Mutating a helical minibinder against a GAF domain-containing protein

The starting design was a 64-residue minibinder, modelled with its first and third helices against a GAF domain-containing protein from Enterobacteriaceae. All structures and changes in binding here are predictions, not measurements.

Target: MVGRLLDARNFYIALVNGTGNGLDFVYSVDEHNASRAPRPFSRGLTEYVVRNRRPLLASRTQIDALLASGEVRESGARSHCWLGVPLLRDDEVVGAIVVQSYSENSTFSVHDQRLLTFVAQNIGTGLARQRDQQRLRSAHAELEKRV

Starting design: SEEEEEEEEEEILKEVLKKINEFIEAGDKEALEKFVKKQISKHPRLMRFLMILLYIALKILDNQ

Here is the predicted structure of the unmutated complex.
């Protein structure tokens, strides 16, 4: 029970929306928040990963430095350690996958970054394809209503 | 060595992902859950990443 809750409960997946100006949070598991609503782009840590097209592994101190420099304006303020990697489809960044920890006893390593990057590289195409299929079903359903 | 263990873990995730994709294509949700839970038992250091893969795969299956 405890190990499962600690290891799996703080991650999310964000996808760039169809218009390219915001994020949809298609998967979200967090011990403090149940879900994340879609929102326009801001200057958060997730957006930092998307616009810079590379991973960010950041301690609380490094998050504070990003805030002080103006590179980000929003953070998971209670996050002790934050790891995000870009989601790719055909070499385009289509989103990010993020894990975070609220405990100083649970941090992420460079190896964790490599593993999460591998996960992201291999699921990005599948997630994008599933969303394309969903959009097609919705459009088809609208056409059938008009017949 | 530590590098060898890390490379082995990467290889394990590659093999697991290949199997997960097979279960997704087959539409076999129960087999997918059973397989991933077994992998967590075998590789507890990978539990976080295996749980992420399971959540994603289940979401893909639920939308098919």
């Amino acid at each position: 029970m405890v190990g499962r809750l600690l290891d799996a409960r703080n991650f999310y997946i964000a996808l760039v929306n169809g218009t390219g100006n915001g994020l949809d949070f298609v998967y979200s598991v967090d011990e403090h928040n149940a879900s994340r609503a879609p929102r326009p782009f801001s200057r958060g840590l997730t957006e930092y990963v998307v616009r810079n097209r590379r991973p960010l592994l950041a301690s609380r101190t490094q998050i504070d430095a990003l805030l002080a420099s103006g590179e980000v304006r929003e953070s998971g303020a209670r996050s002790h350690c934050w790891l995000g990697v870009p989601l790719l489809r055909d070499d385009e960044v289509v989103g990010a996958i993020v894990v975070q920890s609220y405990s100083e006893n649970s941090t992420f390593s460079v190896h964790d970054q490599r593993l999460l990057t591998f996960v992201a590289q291999n699921i990005g195409t599948g997630l994008a394809r599933q969303r394309d299929q969903q959009r097609l079903r919705s459009a088809h359903a609208e056409l059938e209503k008009r017949v | 060595s530590e590098e060898e263990e890390e490379e082995e873990e990467e290889e394990i995730l590659k093999e697991v992902l290949k199997k997960i994709n097979e279960f997704i294509e087959a539409g076999d949700k129960e087999a997918l859950e059973k397989f991933v839970k077994k992998q967590i038992s075998k590789h507890p250091r990978l539990m976080r990443f295996l749980m992420i893969l399971l959540y994603i795969a289940l979401k893909i299956l639920d939308n098919q």

On binder helix 1, E6, E9 and E10 made polar contacts with the target's H111 and R114, while L13, K14 and L17 lay against its F118. Helix 3 covered a largely hydrophobic surface, with R48 on the target's F108, F49 on its D112, L115 and L116, I52 and Y55 on its F11, and I56 among its I13, Y27, I123 and L127. Each design was made from the running best, initially this sequence, and compared with it.

Design 1. L46Y/R48I/Y55L scored far below the starting design. R48 and Y55 had rested on the target's F108 and F11, while L46 only grazed its L115. Shorter side chains may have lost those aromatic partners, but no reliable pose emerged to show it.

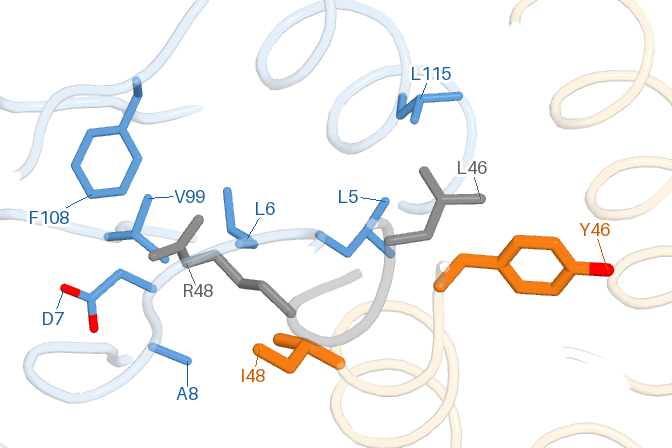
R48I and L46Y near target L5, F108 and L115, with old side chains gray, new ones orange and target residues blue. Dashes in these pictures mark polar contacts in a single prediction; the text follows the consensus of the predictions, so the two can differ.

Design 2. E10T left predicted affinity about the same and was not kept. Threonine gave up the salt bridge to the target's R114 and only brushed its H111 and L115. The bridge seemed dispensable, perhaps because binder E6 also paired with R114.

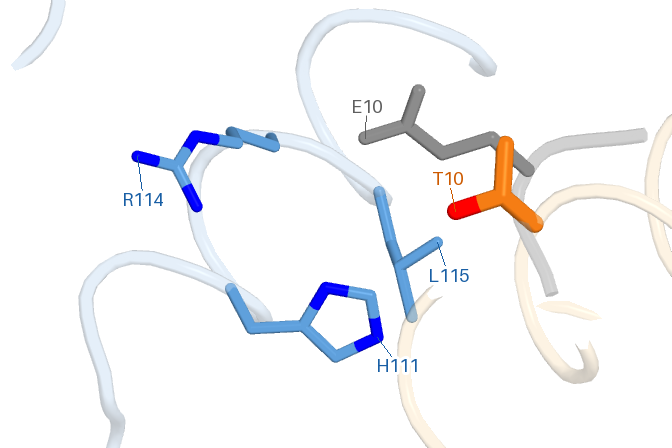
E10T beside target H111, R114 and L115.

Design 3. With E10I/K14L/M47A, predicted affinity fell sharply. I10 traded the salt bridge for packing on the target's F118, which L14 touched just as K14 had. Position 47 had no stable contact either way, and binder L13 lost the target's L115. Extra hydrophobic bulk around F118 may have disturbed helix 1, though no mutation was isolated.

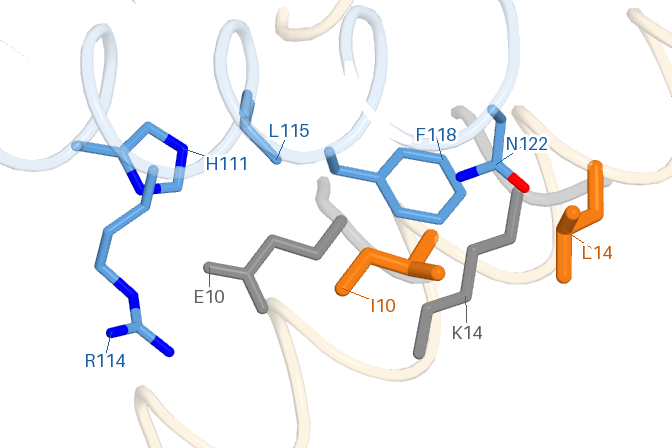
E10I and K14L with target R114, L115 and F118.

Design 4. E6H/E10R/L17G made the modelled interaction much weaker, leaving no dependable pose. Both glutamates that paired with the target's R114 were gone, and one had become a potentially repelling arginine. Glycine also removed the side chain touching the target's F118 and N122, and it tends to destabilize helices.

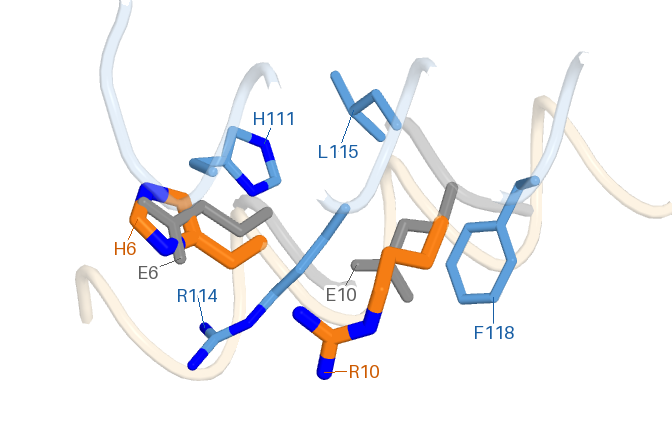
E6H and E10R near target H111 and R114.

Design 5. E6I/E9K/I56L was expected to reduce affinity greatly, and the binder could not be placed with confidence. The mutations removed acidic partners of the target's H111 and R114 and reshaped the side chain lying among its I13, Y27, I123 and L127. Either change could have mattered.

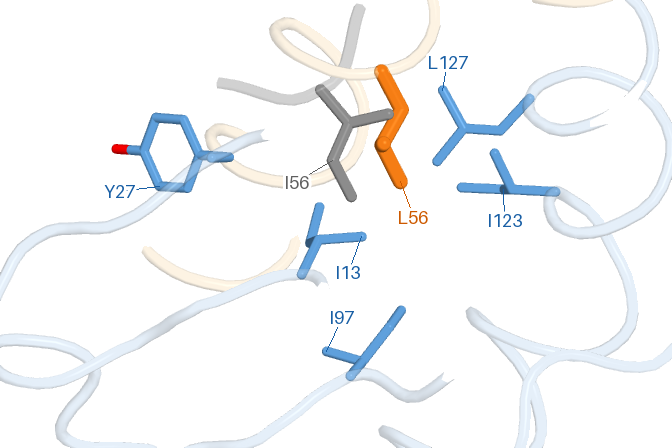
I56L among target I13, Y27, I123 and L127.

Design 6. F49Y improved the modelled interface and became the running best. Tyrosine kept phenylalanine's packing on the target's D112, L115 and L116 and added a hydrogen bond to D112. A ring with a polar tip probably suited this spot, where leucines adjoin a carboxylate. Binder E10 and I60 also gained packing on the target's H111 and G126, respectively.

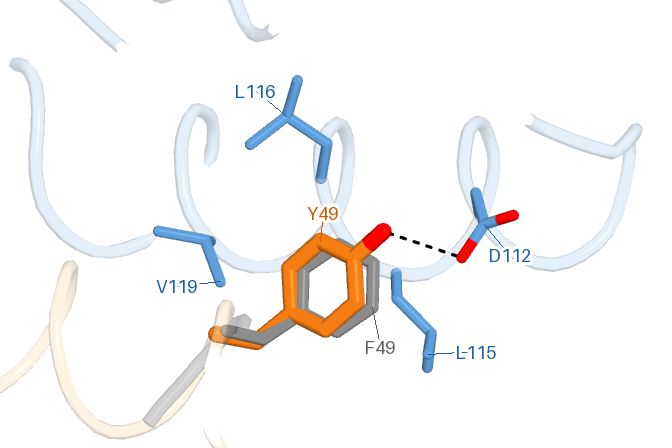
F49Y with target D112, L115 and L116.

Design 7. Y49K scored far below the running best and gave no trustworthy pose. Lysine could in principle pair with the target's D112, but it lacks the broad face that both phenylalanine and tyrosine had laid on the neighboring leucines. Ring packing appeared to matter more than complementary charge.

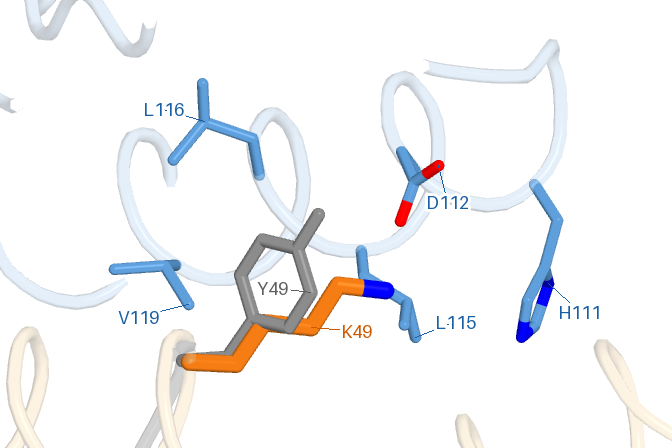
Y49K laid onto the earlier design's pose, near target D112, L115 and L116.

Design 8. Predicted affinity rose with L17T/K19R/Y55F, and all three were carried forward. T17 stayed on the target's F118 but lost its N122, and position 19 remained off the interface. Y55 had by then been packing on the target's I13 and Y27 and hydrogen bonding to its V26 backbone; F55 kept only Y27. These reduced contacts did not explain the gain, and no single mutation could take the credit.

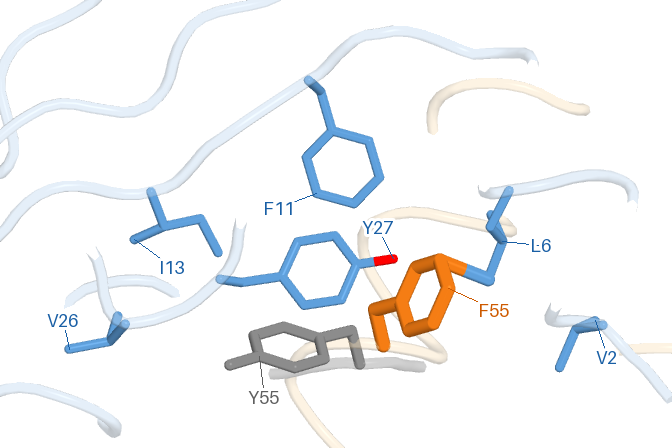
Y55F near target I13, V26 and Y27.

Design 9. I56V scored level with the running best and was set aside. The smaller valine held the target's I123 and L127 but no longer reached its I13 and G124. New packing elsewhere, including binder Y49 on the target's V119 and I52 on its I97, may have compensated.

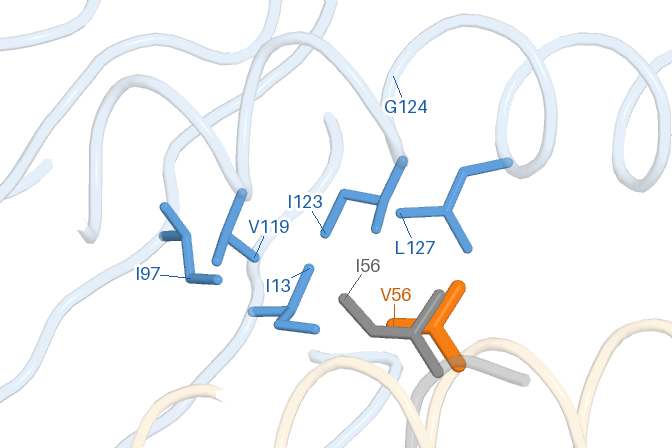
I56V among target I13, I123, G124 and L127.

Design 10. The modelled interface deteriorated badly with K37L/R48K/L53F. R48 had packed on the target's V99 and F108 and formed a salt bridge with its D112, whereas lysine only skimmed F108. F53 added the target's N122 to leucine's contacts with V119 and I123, and L37 hardly reached its L5. Losing arginine's reach and flat guanidinium group was a plausible cause, as was crowding by F53.

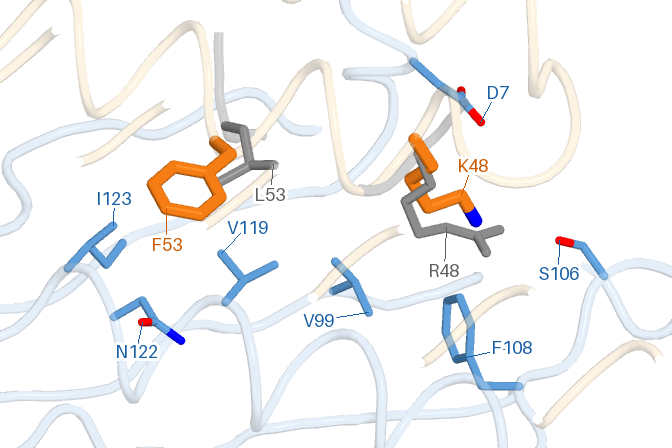
R48K and L53F with target V99, F108, V119, N122 and I123.

Design 11. K59R made no real difference to predicted affinity and was not adopted. Lysine had lain on the target's L127; arginine instead packed on its V26 and hydrogen bonded to that residue's backbone, apparently an even trade.

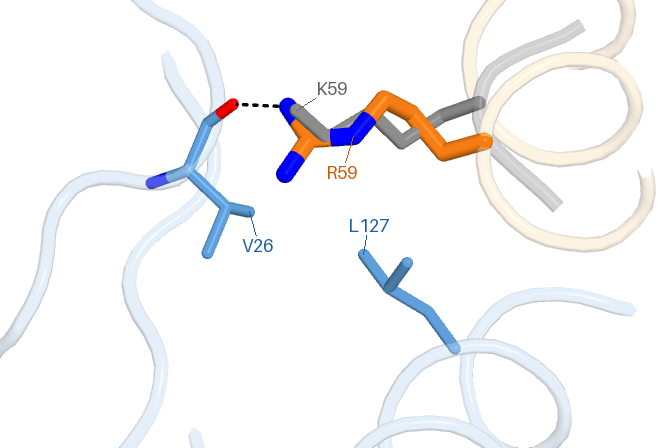
K59R with target V26 and L127.

Design 12. With M51R/F55Y/I60Q, the modelled interaction was about as strong as before, so the running best stood. R51 reached the target's L6, and Y55 touched its F11 and V29 as well as Y27. Q60 largely withdrew from the target's G126 and Q130, and binder L53 and K59 lost packing. Gains and losses may have cancelled.

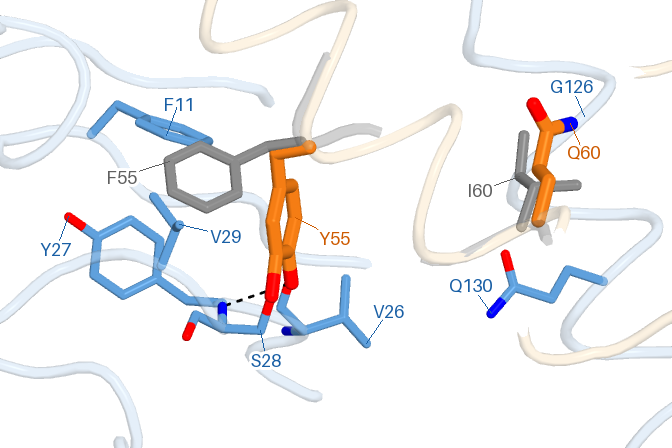
F55Y and I60Q with target F11, Y27, V29, G126 and Q130.

Design 13. L46Y/I52M/F55L sent predicted affinity steeply down. M52 left the target's F11 for its L6 and L116, L55 moved from its Y27 to F11, and Y46 found no lasting partner. The pose shifted: binder N21 gained backbone hydrogen bonds at the target's N122 and G126, while E6 and E9 lost their hold on its H111 and R114. Repacking helix 3 may have pulled helix 1 out of place.

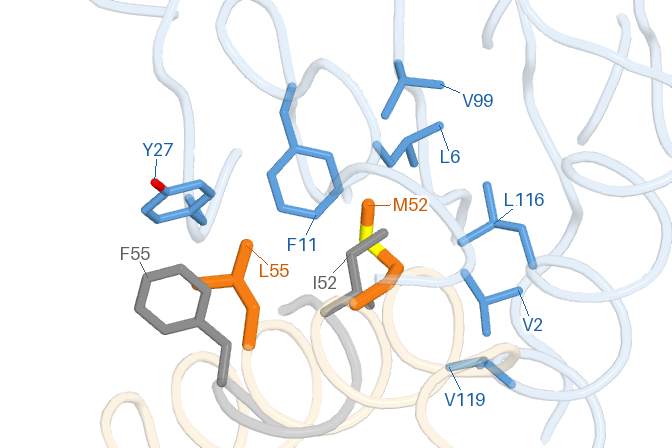
I52M and F55L with target L6, F11, Y27 and L116.

Design 14. M47Y scored about even with the running best and was not retained. Methionine now lay on the target's L5, and tyrosine kept that contact while adding its A8. Extra coverage at this edge seemed to be worth little.

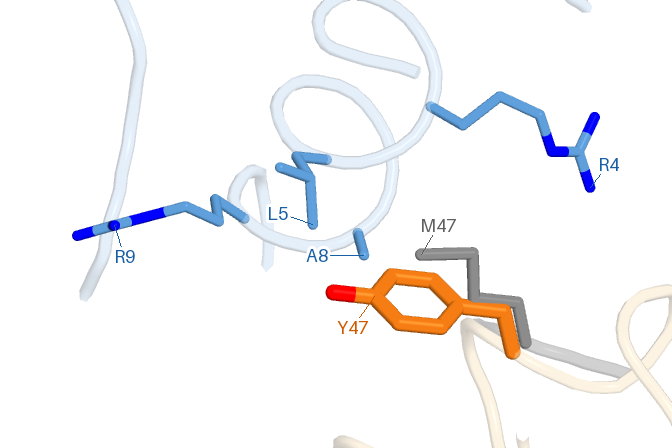
M47Y beside target L5 and A8.

Design 15. L13K made the modelled interaction weaker. Leucine had spanned the target's L115 and F118, but lysine kept only F118. The pose shifted, with the same N21 gains and E6 and E9 losses as in design 13. This single mutation suggested that a hydrophobic residue here helped seat helix 1, with a charged one fitting poorly against L115.

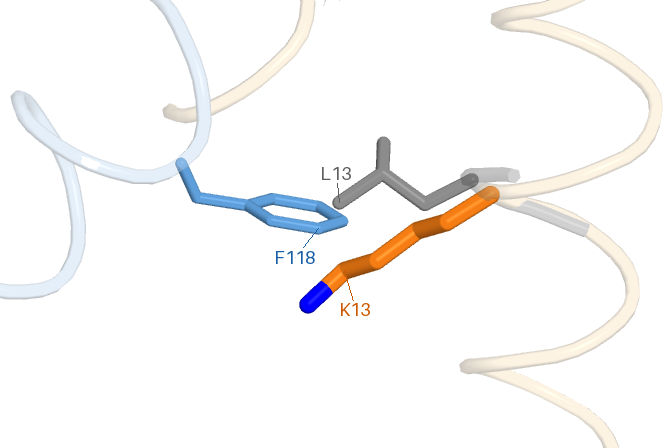
L13K beside target F118, with the old binder laid onto the new pose.

Design 16. I60Q alone left the modelled interface no better or worse and was dropped. Isoleucine had packed on the target's G126 and made a backbone hydrogen bond with its Q130; glutamine simply packed on Q130. This position near the helix end apparently tolerated a polar side chain.

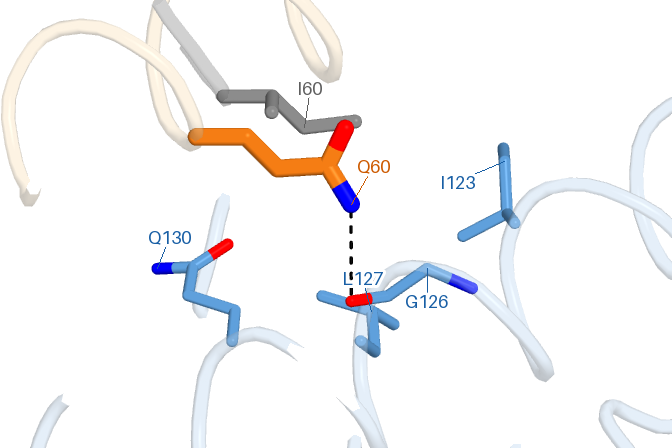
I60Q with target G126 and Q130.

Design 17. Predicted affinity held steady with I20L, which was not carried forward. Leucine packed on the target's I123, which isoleucine had only grazed. Binder L53 and I56 already covered that residue, perhaps leaving little to gain.

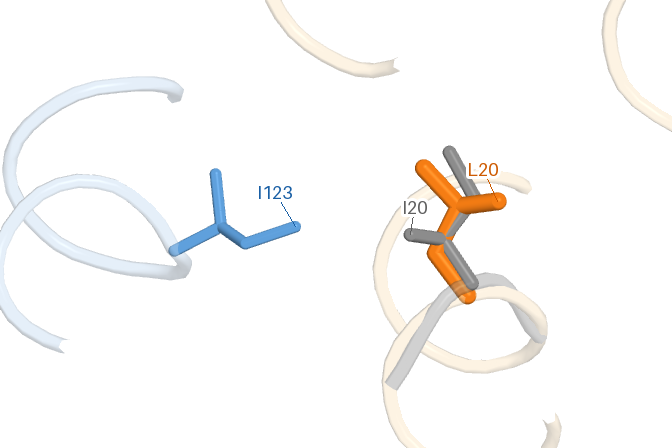
I20L beside target I123.

Design 18. E6Q/L13Y/F55Y scored far below the running best. Q6 stayed on the target's H111 but lost the salt bridge to its R114. The larger Y13 added the target's V119, while Y55 gained its F11, I13 and a hydrogen bond to the V26 backbone. Binder R48 lost its bridge to the target's D112. Since Y55 had been tolerated earlier, the lost charge at 6 or the bulk at 13 seemed likelier causes.

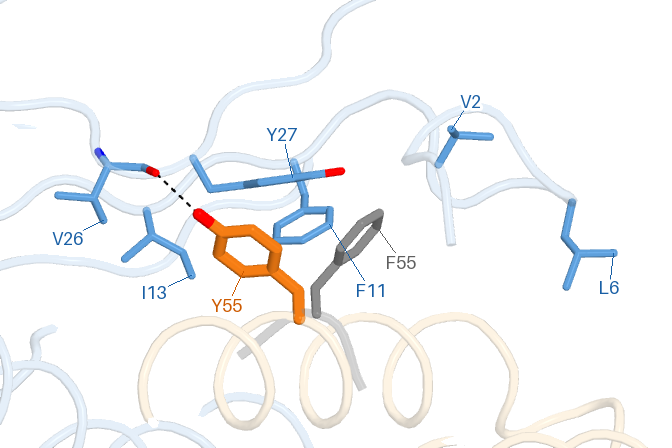
F55Y with target F11, I13, V26 and Y27.

The overall best was design 8, carrying L17T/K19R/F49Y/Y55F. It scored far above the start and had a confidently predicted interface.

Final design: SEEEEEEEEEEILKEVTKRINEFIEAGDKEALEKFVKKQISKHPRLMRYLMILLFIALKILDNQ

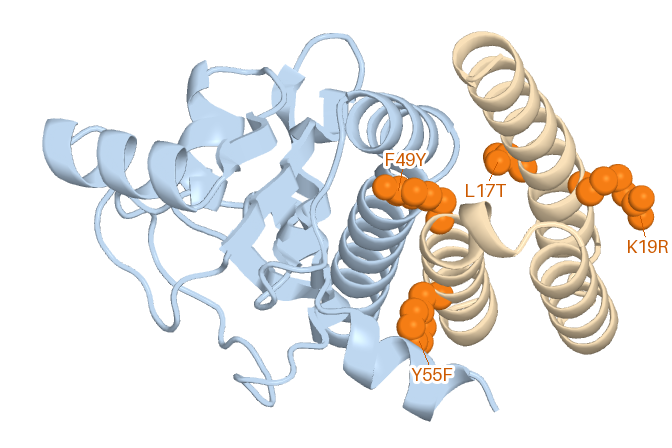
The final complex, with the target pale blue, the binder pale orange and side chains differing from the start as orange spheres.

For this target, the predictions favored an aromatic ring at binder position 49, ideally tyrosine, to cover the target's L115 and L116 and hydrogen bond to its D112. They also favored leucine at 13, spanning the target's L115 and F118. Lysine was worse at both positions and is the clearest substitution to avoid.

The remaining hydrophobic interface came mainly from binder I52, L53, F55 and I56, against the target's F11, I13, Y27, V119, I123 and L127. Valine was tolerated at 56, and the better-scoring designs had an aromatic at 55. Binder R48, reaching the target's F108 and D112, and E6, paired with its R114, looked worth keeping: every design replacing either scored far lower, though always alongside other mutations. Positions 10, 20, 47, 59 and 60 each accepted a substitution without benefit. Added contacts alone did not reliably raise predicted affinity, and both designs that shifted helix 1 off the target's H111 and R114 scored lower.